A methionine on a surface loop of SdhE offers a binder a greasy foothold among otherwise largely polar neighbours. The target was this FAD assembly factor, from Rhodospirillales, and the binder was a nanobody. All structures and outcomes here were predicted by computer rather than measured, and real binding may differ.

Target sequence: MSMAADAELEKRRKQLRFRSWHRGTQEADLIIGTFADQNVGSMDATELDLFERVLEIPDPVLYDWIIGNSAPTENMHNKVLDALLSFKYTPNKR

Starting nanobody: QVQLVESGGGLVQAGGSLRLSCAASGSTISDMPLGWYRQAPGKQRDFLAVILSDGSTAYADSVKGRFTISRDNAKNTAYLQMNSLKVEDTAVYYCAAAEPGSPLWDYWGQGTQVTVSS

Predicted starting complex, target first:
Amino acid sequence: MSMAADAELEKRRKQLRFRSWHRGTQEADLIIGTFADQNVGSMDATELDLFERVLEIPDPVLYDWIIGNSAPTENMHNKVLDALLSFKYTPNKR
Amino acid sequence: QVQLVESGGGLVQAGGSLRLSCAASGSTISDMPLGWYRQAPGKQRDFLAVILSDGSTAYADSVKGRFTISRDNAKNTAYLQMNSLKVEDTAVYYCAAAEPGSPLWDYWGQGTQVTVSS
Repeated sequence: MSMAADAELEKRRKQLRFRSWHRGTQEADLIIGTFADQNVGSMDATELDLFERVLEIPDPVLYDWIIGNSAPTENMHNKVLDALLSFKYTPNKR
Repeated sequence: QVQLVESGGGLVQAGGSLRLSCAASGSTISDMPLGWYRQAPGKQRDFLAVILSDGSTAYADSVKGRFTISRDNAKNTAYLQMNSLKVEDTAVYYCAAAEPGSPLWDYWGQGTQVTVSS
């Protein structure tokens, strides 16, 4: 694996963590940001592609799925979205 | 900035079909998620459908199987094909778009009325 490819992958991880923490509401930031903190470091390039797709979903839609008010249709599911929807966030101090 | 204008609304019989268009101007929308919402009098604005920049879609349970969101990036336009319409689908329909990387709907149209009669 080239050093340039490793650096690019780590740049993507930092960008996706940043996007996860800057959703625009405190509750969405905490859930999605904490998920990113716990998971992004171990994602490969394919998983990061899936996570970027998840983060493109506007929060009024994505958050509704996270809290269980509705569910995504089958063609929107991927393993990263499913992991986020199953994520057990325990509220703590930020 | 992006301006969105919905069209294609009108009066339709229950069981019928209607295709809504959402024309964008000001900037290209090809890299933006696009969505459709509706609002009946006295109710909150309800999510109907979203289409991501890669073509992936999701729908509200109430319209799954009856409505189809699509996009035509060459025409800078989103569509909502509505089939098997019910009186309960009567509402003002809005399209929305989000800037790339934005977690919120940044742009909204003025809406188009759809009235479904029995």

Numbering runs sequentially along each chain, without an antibody scheme. The methionine, target M76, lay beneath the binder's CDR2, which also reached target R53 and E56 on a helix, W65 on another helix, and loop residues T73 and N75. From CDR1, binder P33 rested on target E56 and P58, while framework F47 met target V61. In CDR3, binder P103 contacted target R23 and D59, and binder W105 covered target P58 and P60.

Round 1 introduced T57N in CDR2 and L104Q in CDR3. Binder T57 had hydrogen-bonded to target N75, and L104 had grazed target R23 and P60. The mutations rendered the binder stickier in the prediction and were kept. N57 preserved the bond, while Q104 also brushed target P58 and D59. Glutamine may suit that partly charged edge better than leucine, though neither mutation was tested alone.

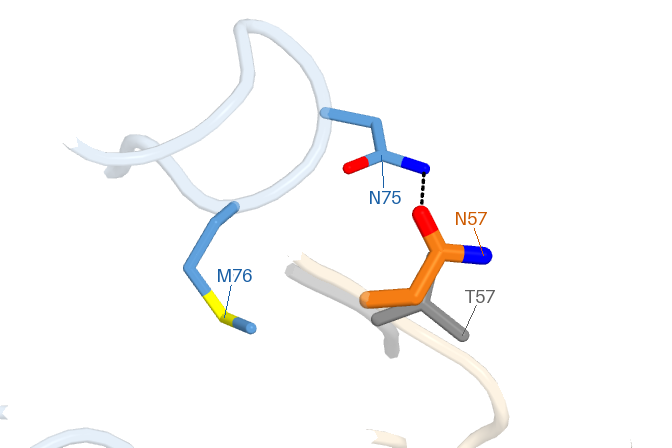
T57N beside target N75 and M76, with the old side chain gray, the new one orange and target residues blue. In every panel, a dashed line is a polar contact in that particular model; only those that persist from model to model count as bonds in the text.

Round 2 tried L52K and S56D in CDR2. Binder L52 had nestled against target E56, I57 and M76, while S56 skimmed N75 and M76. Compared with the best design so far, the pair was predicted to reduce affinity sharply. D56 formed a salt bridge with target R53, and K52 bonded to that arginine's backbone, but their positive charges sat close together. Repulsion and lost hydrophobic packing probably outweighed the new bonds.

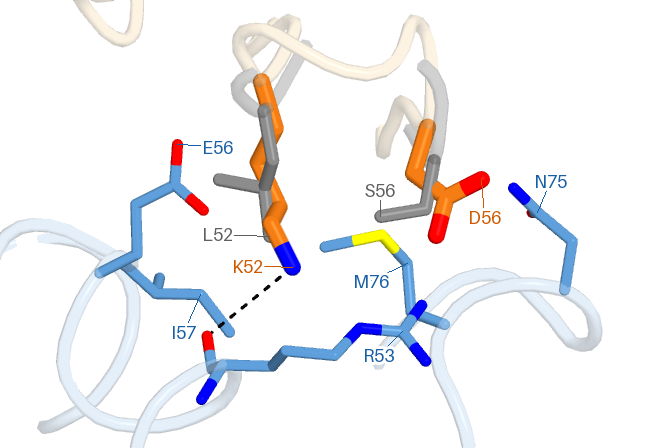
L52K and S56D among target R53, E56, I57, N75 and M76.

Round 3 combined P33T, P103V and Q104L. Binder P33 had lain on target E56 and P58, P103 had touched R23 and bonded backbone to backbone with D59, and Q104 had made only glancing contacts. The set conferred greatly diminished predicted binding. T33 bonded to the backbone of target E56, V103 kept the D59 bond, and L104 met P60. These contacts do not explain the loss; removing two rigid prolines may have loosened the loops.

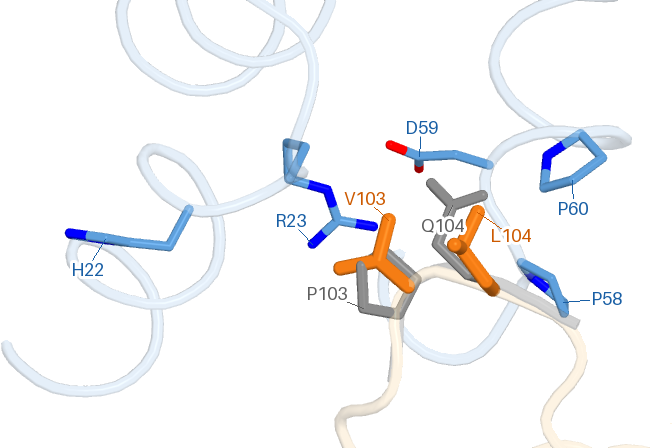
P103V and Q104L near target R23, P58, D59 and P60.

Round 4 paired L52I, at the leucine touching target E56, I57 and M76, with P103K, at the proline beside R23 and D59. Once these were made, the modelled binder gripped more loosely than the best design so far. K103 reached target H22, but I52 lost I57. Branching nearer the backbone may fit this patch less well, and lysine brought positive charge toward target R23.

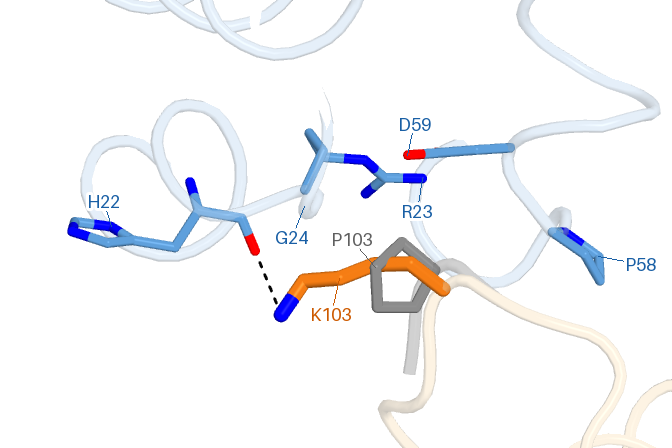
P103K alongside target H22, R23 and D59.

Round 5 tested Y59R in CDR2 with P103I. Binder Y59 had made a backbone hydrogen bond to target T73, and P103 still adjoined R23 and D59. The combination was computed to be roughly binding-neutral and was not adopted. R59 added a salt bridge with target E74 and I103 retained the D59 bond, but binder N57 let go of target N75. Gains and losses may have cancelled.

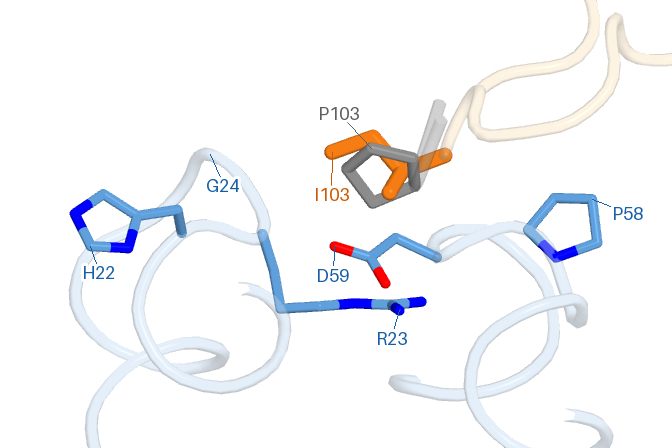
P103I beside target H22, R23 and D59.

Round 6 made V50Q and L52H in CDR2, where the valine had lightly touched target V61 and M76 and the leucine had covered E56, I57 and M76. The mutations left the binder far less sticky in the prediction. The variant could not be placed reliably, so its contacts are unknown. Polar side chains plausibly suited this hydrophobic patch poorly.

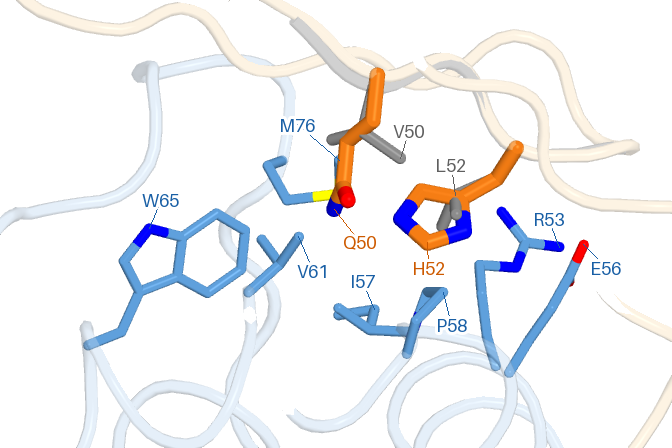
L52H and V50Q, laid onto the earlier design's pose, near target E56, I57, V61 and M76.

Round 7 brought together L52A, S53E and A98M. Beside L52 and its hydrophobic patch, binder S53 had hydrogen-bonded to target E56, while A98 in CDR3 just reached P58. The trio was predicted to reduce affinity severely. No dependable binding geometry emerged. Alanine would presumably leave a gap, and glutamate would face the like-charged target E56.

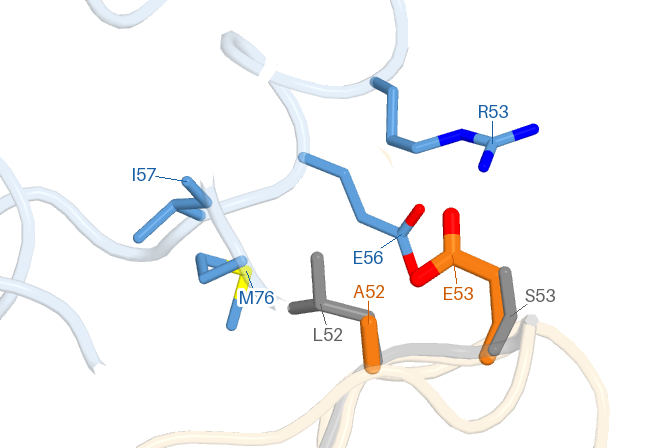
L52A and S53E, superimposed on the earlier design's pose, with target R53, E56, I57 and M76.

Round 8 shortened two side chains through L52A and P103G, which had leaned on the target's M76 patch and on R23, respectively. Judged against the best design so far, this conferred diminished predicted binding. A52 only skimmed target E56 and I57, and G103 kept the D59 backbone bond but lost R23. Reduced packing was the likely cost.

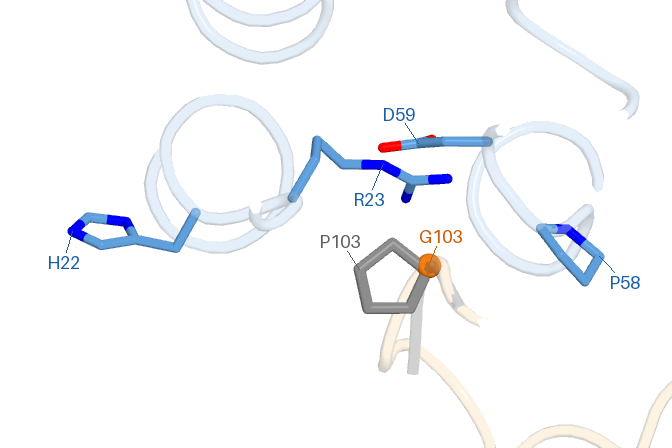
P103G near target H22, R23 and D59.

Round 9 applied S53F, A58L and Y59F, all in CDR2. The old residues had bonded to target E56, rested on W65 and bonded to T73, in that order. With these mutations, the binder was expected to grip much more loosely. Its position on the target was uncertain. F53 lacked serine's hydroxyl, and L58 may have been too bulky beside target W65.

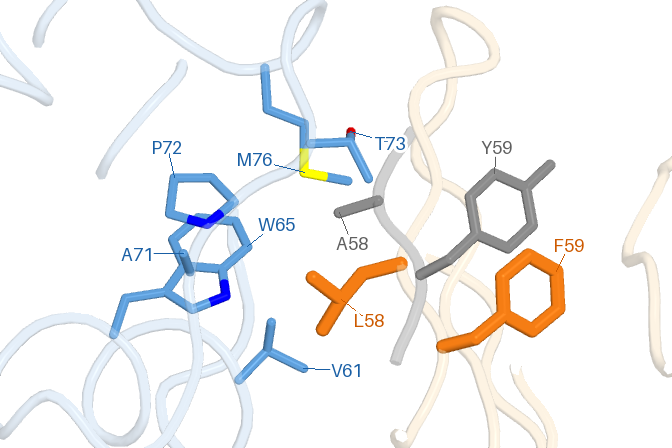
A58L and Y59F near target W65, T73 and M76.

Round 10 tried S56W and Y59T. Binder S56 had scarcely reached target N75 and M76, while Y59 held the backbone bond to T73. The pair was about neutral for predicted binding and was set aside. W56 spread over target R53, N75 and M76, but the bonds from binder positions 57 and 59 disappeared, perhaps offsetting the added packing.

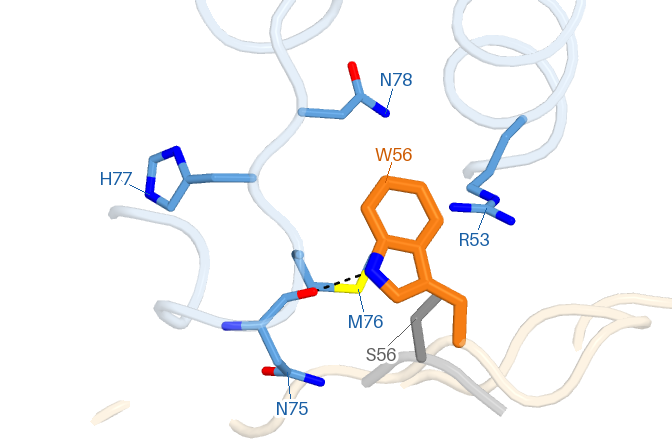
S56W with target R53, N75 and M76.

Round 11 combined S56I, at that same lightly engaged serine, with N57T, which restored the starting residue in place of an asparagine bonded to target N75. The mutations made the modelled binder stickier and were carried forward. I56 settled against target R53 and M76, while T57 bonded to N75 through its backbone as well as its side chain. Isoleucine probably supplied nonpolar contact without disturbing the neighbouring bonds.

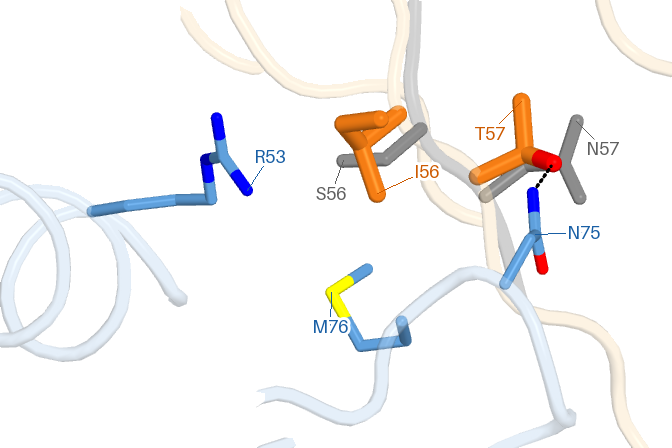
N57T and S56I beside target R53, N75 and M76.

Round 12 introduced P33M, T57S and Q104W. Binder P33 had sat on target E56 and P58, T57 had bonded to N75, and Q104 had hovered around R23 and P60. Relative to the best design so far, affinity was predicted to fall steeply. Without a trustworthy model of the complex, the cause stayed unclear, although P33 had now been replaced in two large losses.

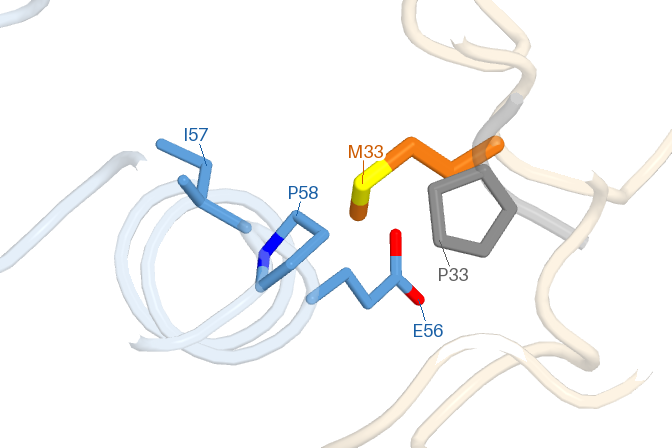
P33M near target E56, I57 and P58.

Round 13 made L52G, I56V and P103G. Binder L52 and I56 had both contacted target R53 and M76, and P103 had rested on R23. The set conferred much weaker computed binding. No convincing placement was found. Each mutation removed nonpolar bulk, and the glycines probably made their loops floppier too.

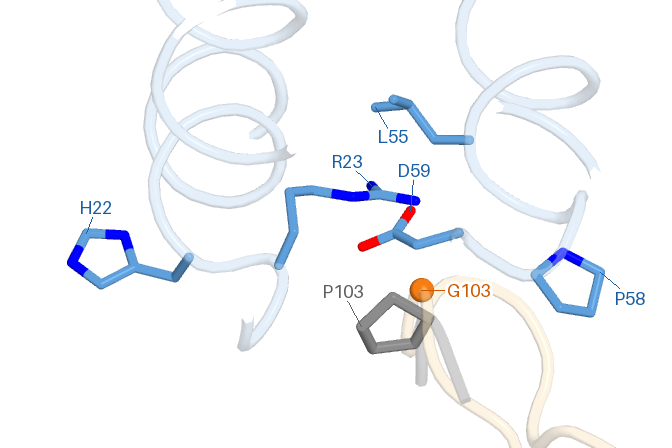
P103G with target H22, R23, P58 and D59.

Round 14 tested S53Y, Y59S and P103T, whose original residues had engaged target E56, T73, and R23 with D59, respectively. Afterwards the binder was predicted to hold on far more loosely. T103 bonded to the backbone of target R23, but Y53 no longer hydrogen-bonded to E56, and S59 nearly lost T73. Binder P33 and L52 also came off target E56, suggesting that tyrosine had pried this region apart.

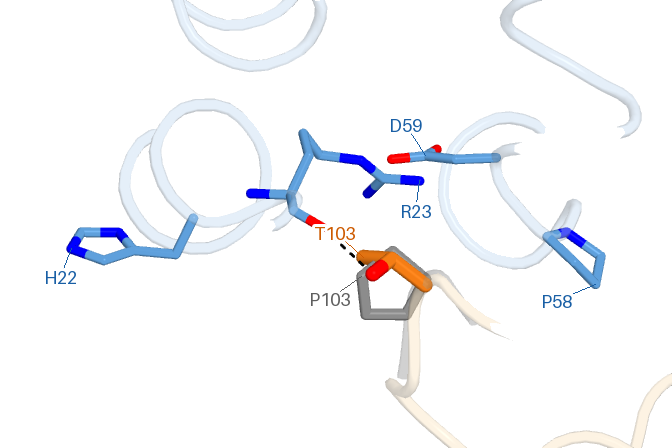
P103T beside target H22, R23 and D59.

Round 15 repeated L52A and P103G, now in the design carrying I56 and T57. The leucine had touched target R53, E56, I57 and M76, and the proline R23 and D59. This was a large loss for predicted binding. Unlike in round 8, the variant found no reliable position, so the improved CDR2 apparently could not compensate for the missing side chains.

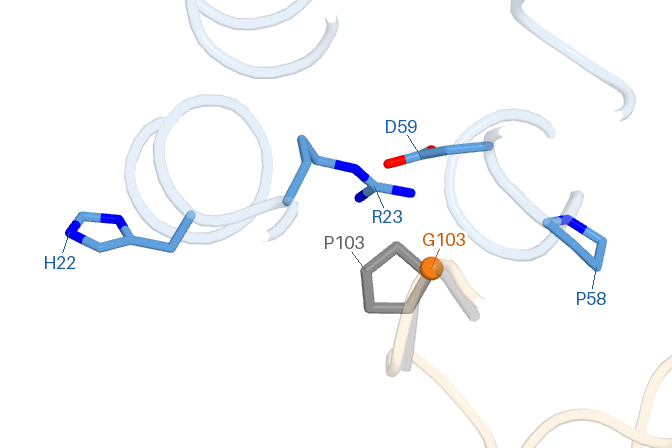
P103G next to target R23, P58 and D59.

Round 16 changed CDR2 through D54I, A58S and Y59R. Binder D54 had formed a salt bridge with target R53, A58 had touched W65 and M76, and Y59 had contacted T73. The trio rendered the binder stickier by prediction and became the best design so far. I54 lay against target R53, S58 kept alanine's packing while hydrogen-bonding to T73, and R59 formed a salt bridge with E74. Because Y59R had appeared in a neutral round, its companions may have mattered, but none was isolated.

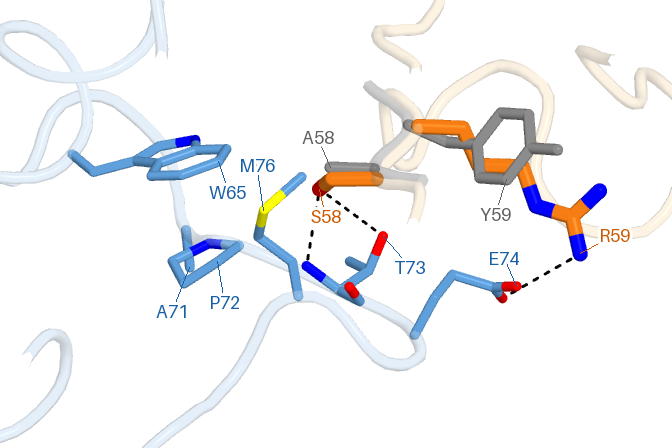
A58S and Y59R among target W65, T73, E74 and M76.

Round 17 paired M32Y in CDR1 with S58N. Binder M32 had grazed target E56, while S58 had fitted among W65, T73 and M76. The pair was predicted to lower affinity greatly. Y32 made no lasting contact. N58 kept serine's contacts and added target P72, but binder T57 and R59 lost backbone bonds to target N75 and T73. The larger asparagine may have displaced its neighbours, or tyrosine may have disturbed CDR1.

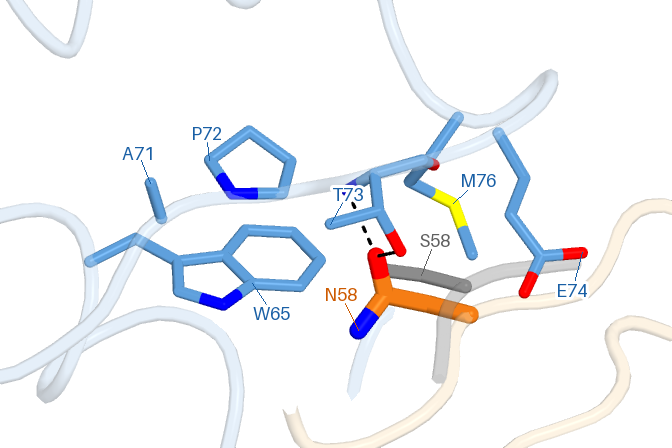
S58N near target W65, P72, T73 and M76.

Round 18 tried T57K and Q104I. Binder T57 had made backbone bonds to target N75 and M76, and Q104 had bonded to the backbone of R23. The mutations conferred essentially no change in predicted binding and were not kept. K57 retained the N75 bond, I104 only brushed target P58, and binder R59 lost its salt bridge with E74. The lost interactions may have contributed little individually.

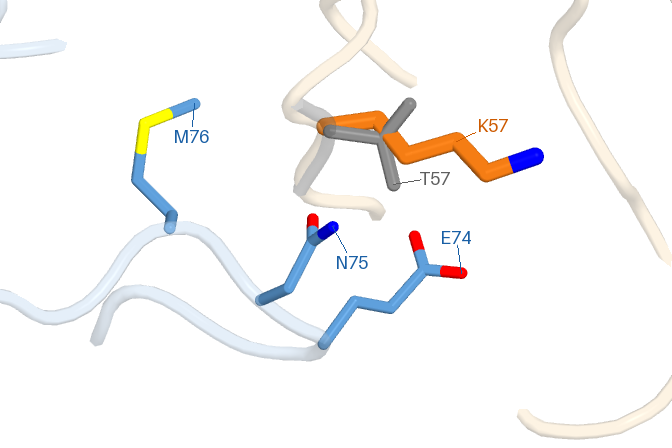
T57K beside target E74, N75 and M76.

The best design overall came from round 16. It carried D54I, S56I, A58S, Y59R and L104Q, had a confidently modelled interface, and was predicted to bind far better than the starting nanobody.

Final nanobody: QVQLVESGGGLVQAGGSLRLSCAASGSTISDMPLGWYRQAPGKQRDFLAVILSIGITSRADSVKGRFTISRDNAKNTAYLQMNSLKVEDTAVYYCAAAEPGSPQWDYWGQGTQVTVSS

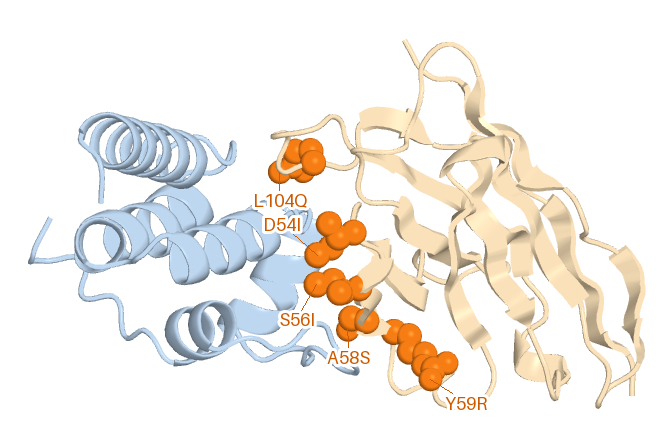
The whole final complex, with the target pale blue, the binder pale orange and side chains that differ from the start as orange spheres.

Since mutations always came in groups, the preferences at individual positions remain inferences. The predictions favored a CDR2 with leucine at 52 against target I57 and M76, a small hydrogen-bonding serine at 53 facing target E56, and isoleucines at 54 and 56 along target R53. They also favored serine at binder 58, between target W65 and T73, together with arginine at 59 near target E74. Binder positions 57 and 104 were more forgiving.

Beyond CDR2, the favored designs kept P33 on target E56 and P58, and P103 against R23 with its backbone bonded to D59, although isoleucine at 103 was tolerated in one combination. Binder F47 and W105 provided aromatic contacts with target V61, P58 and P60 but were never varied. The predictions argued against replacing binder L52 or P33, putting bulk or negative charge at 53, enlarging 58 beyond serine, and shrinking 103 to glycine.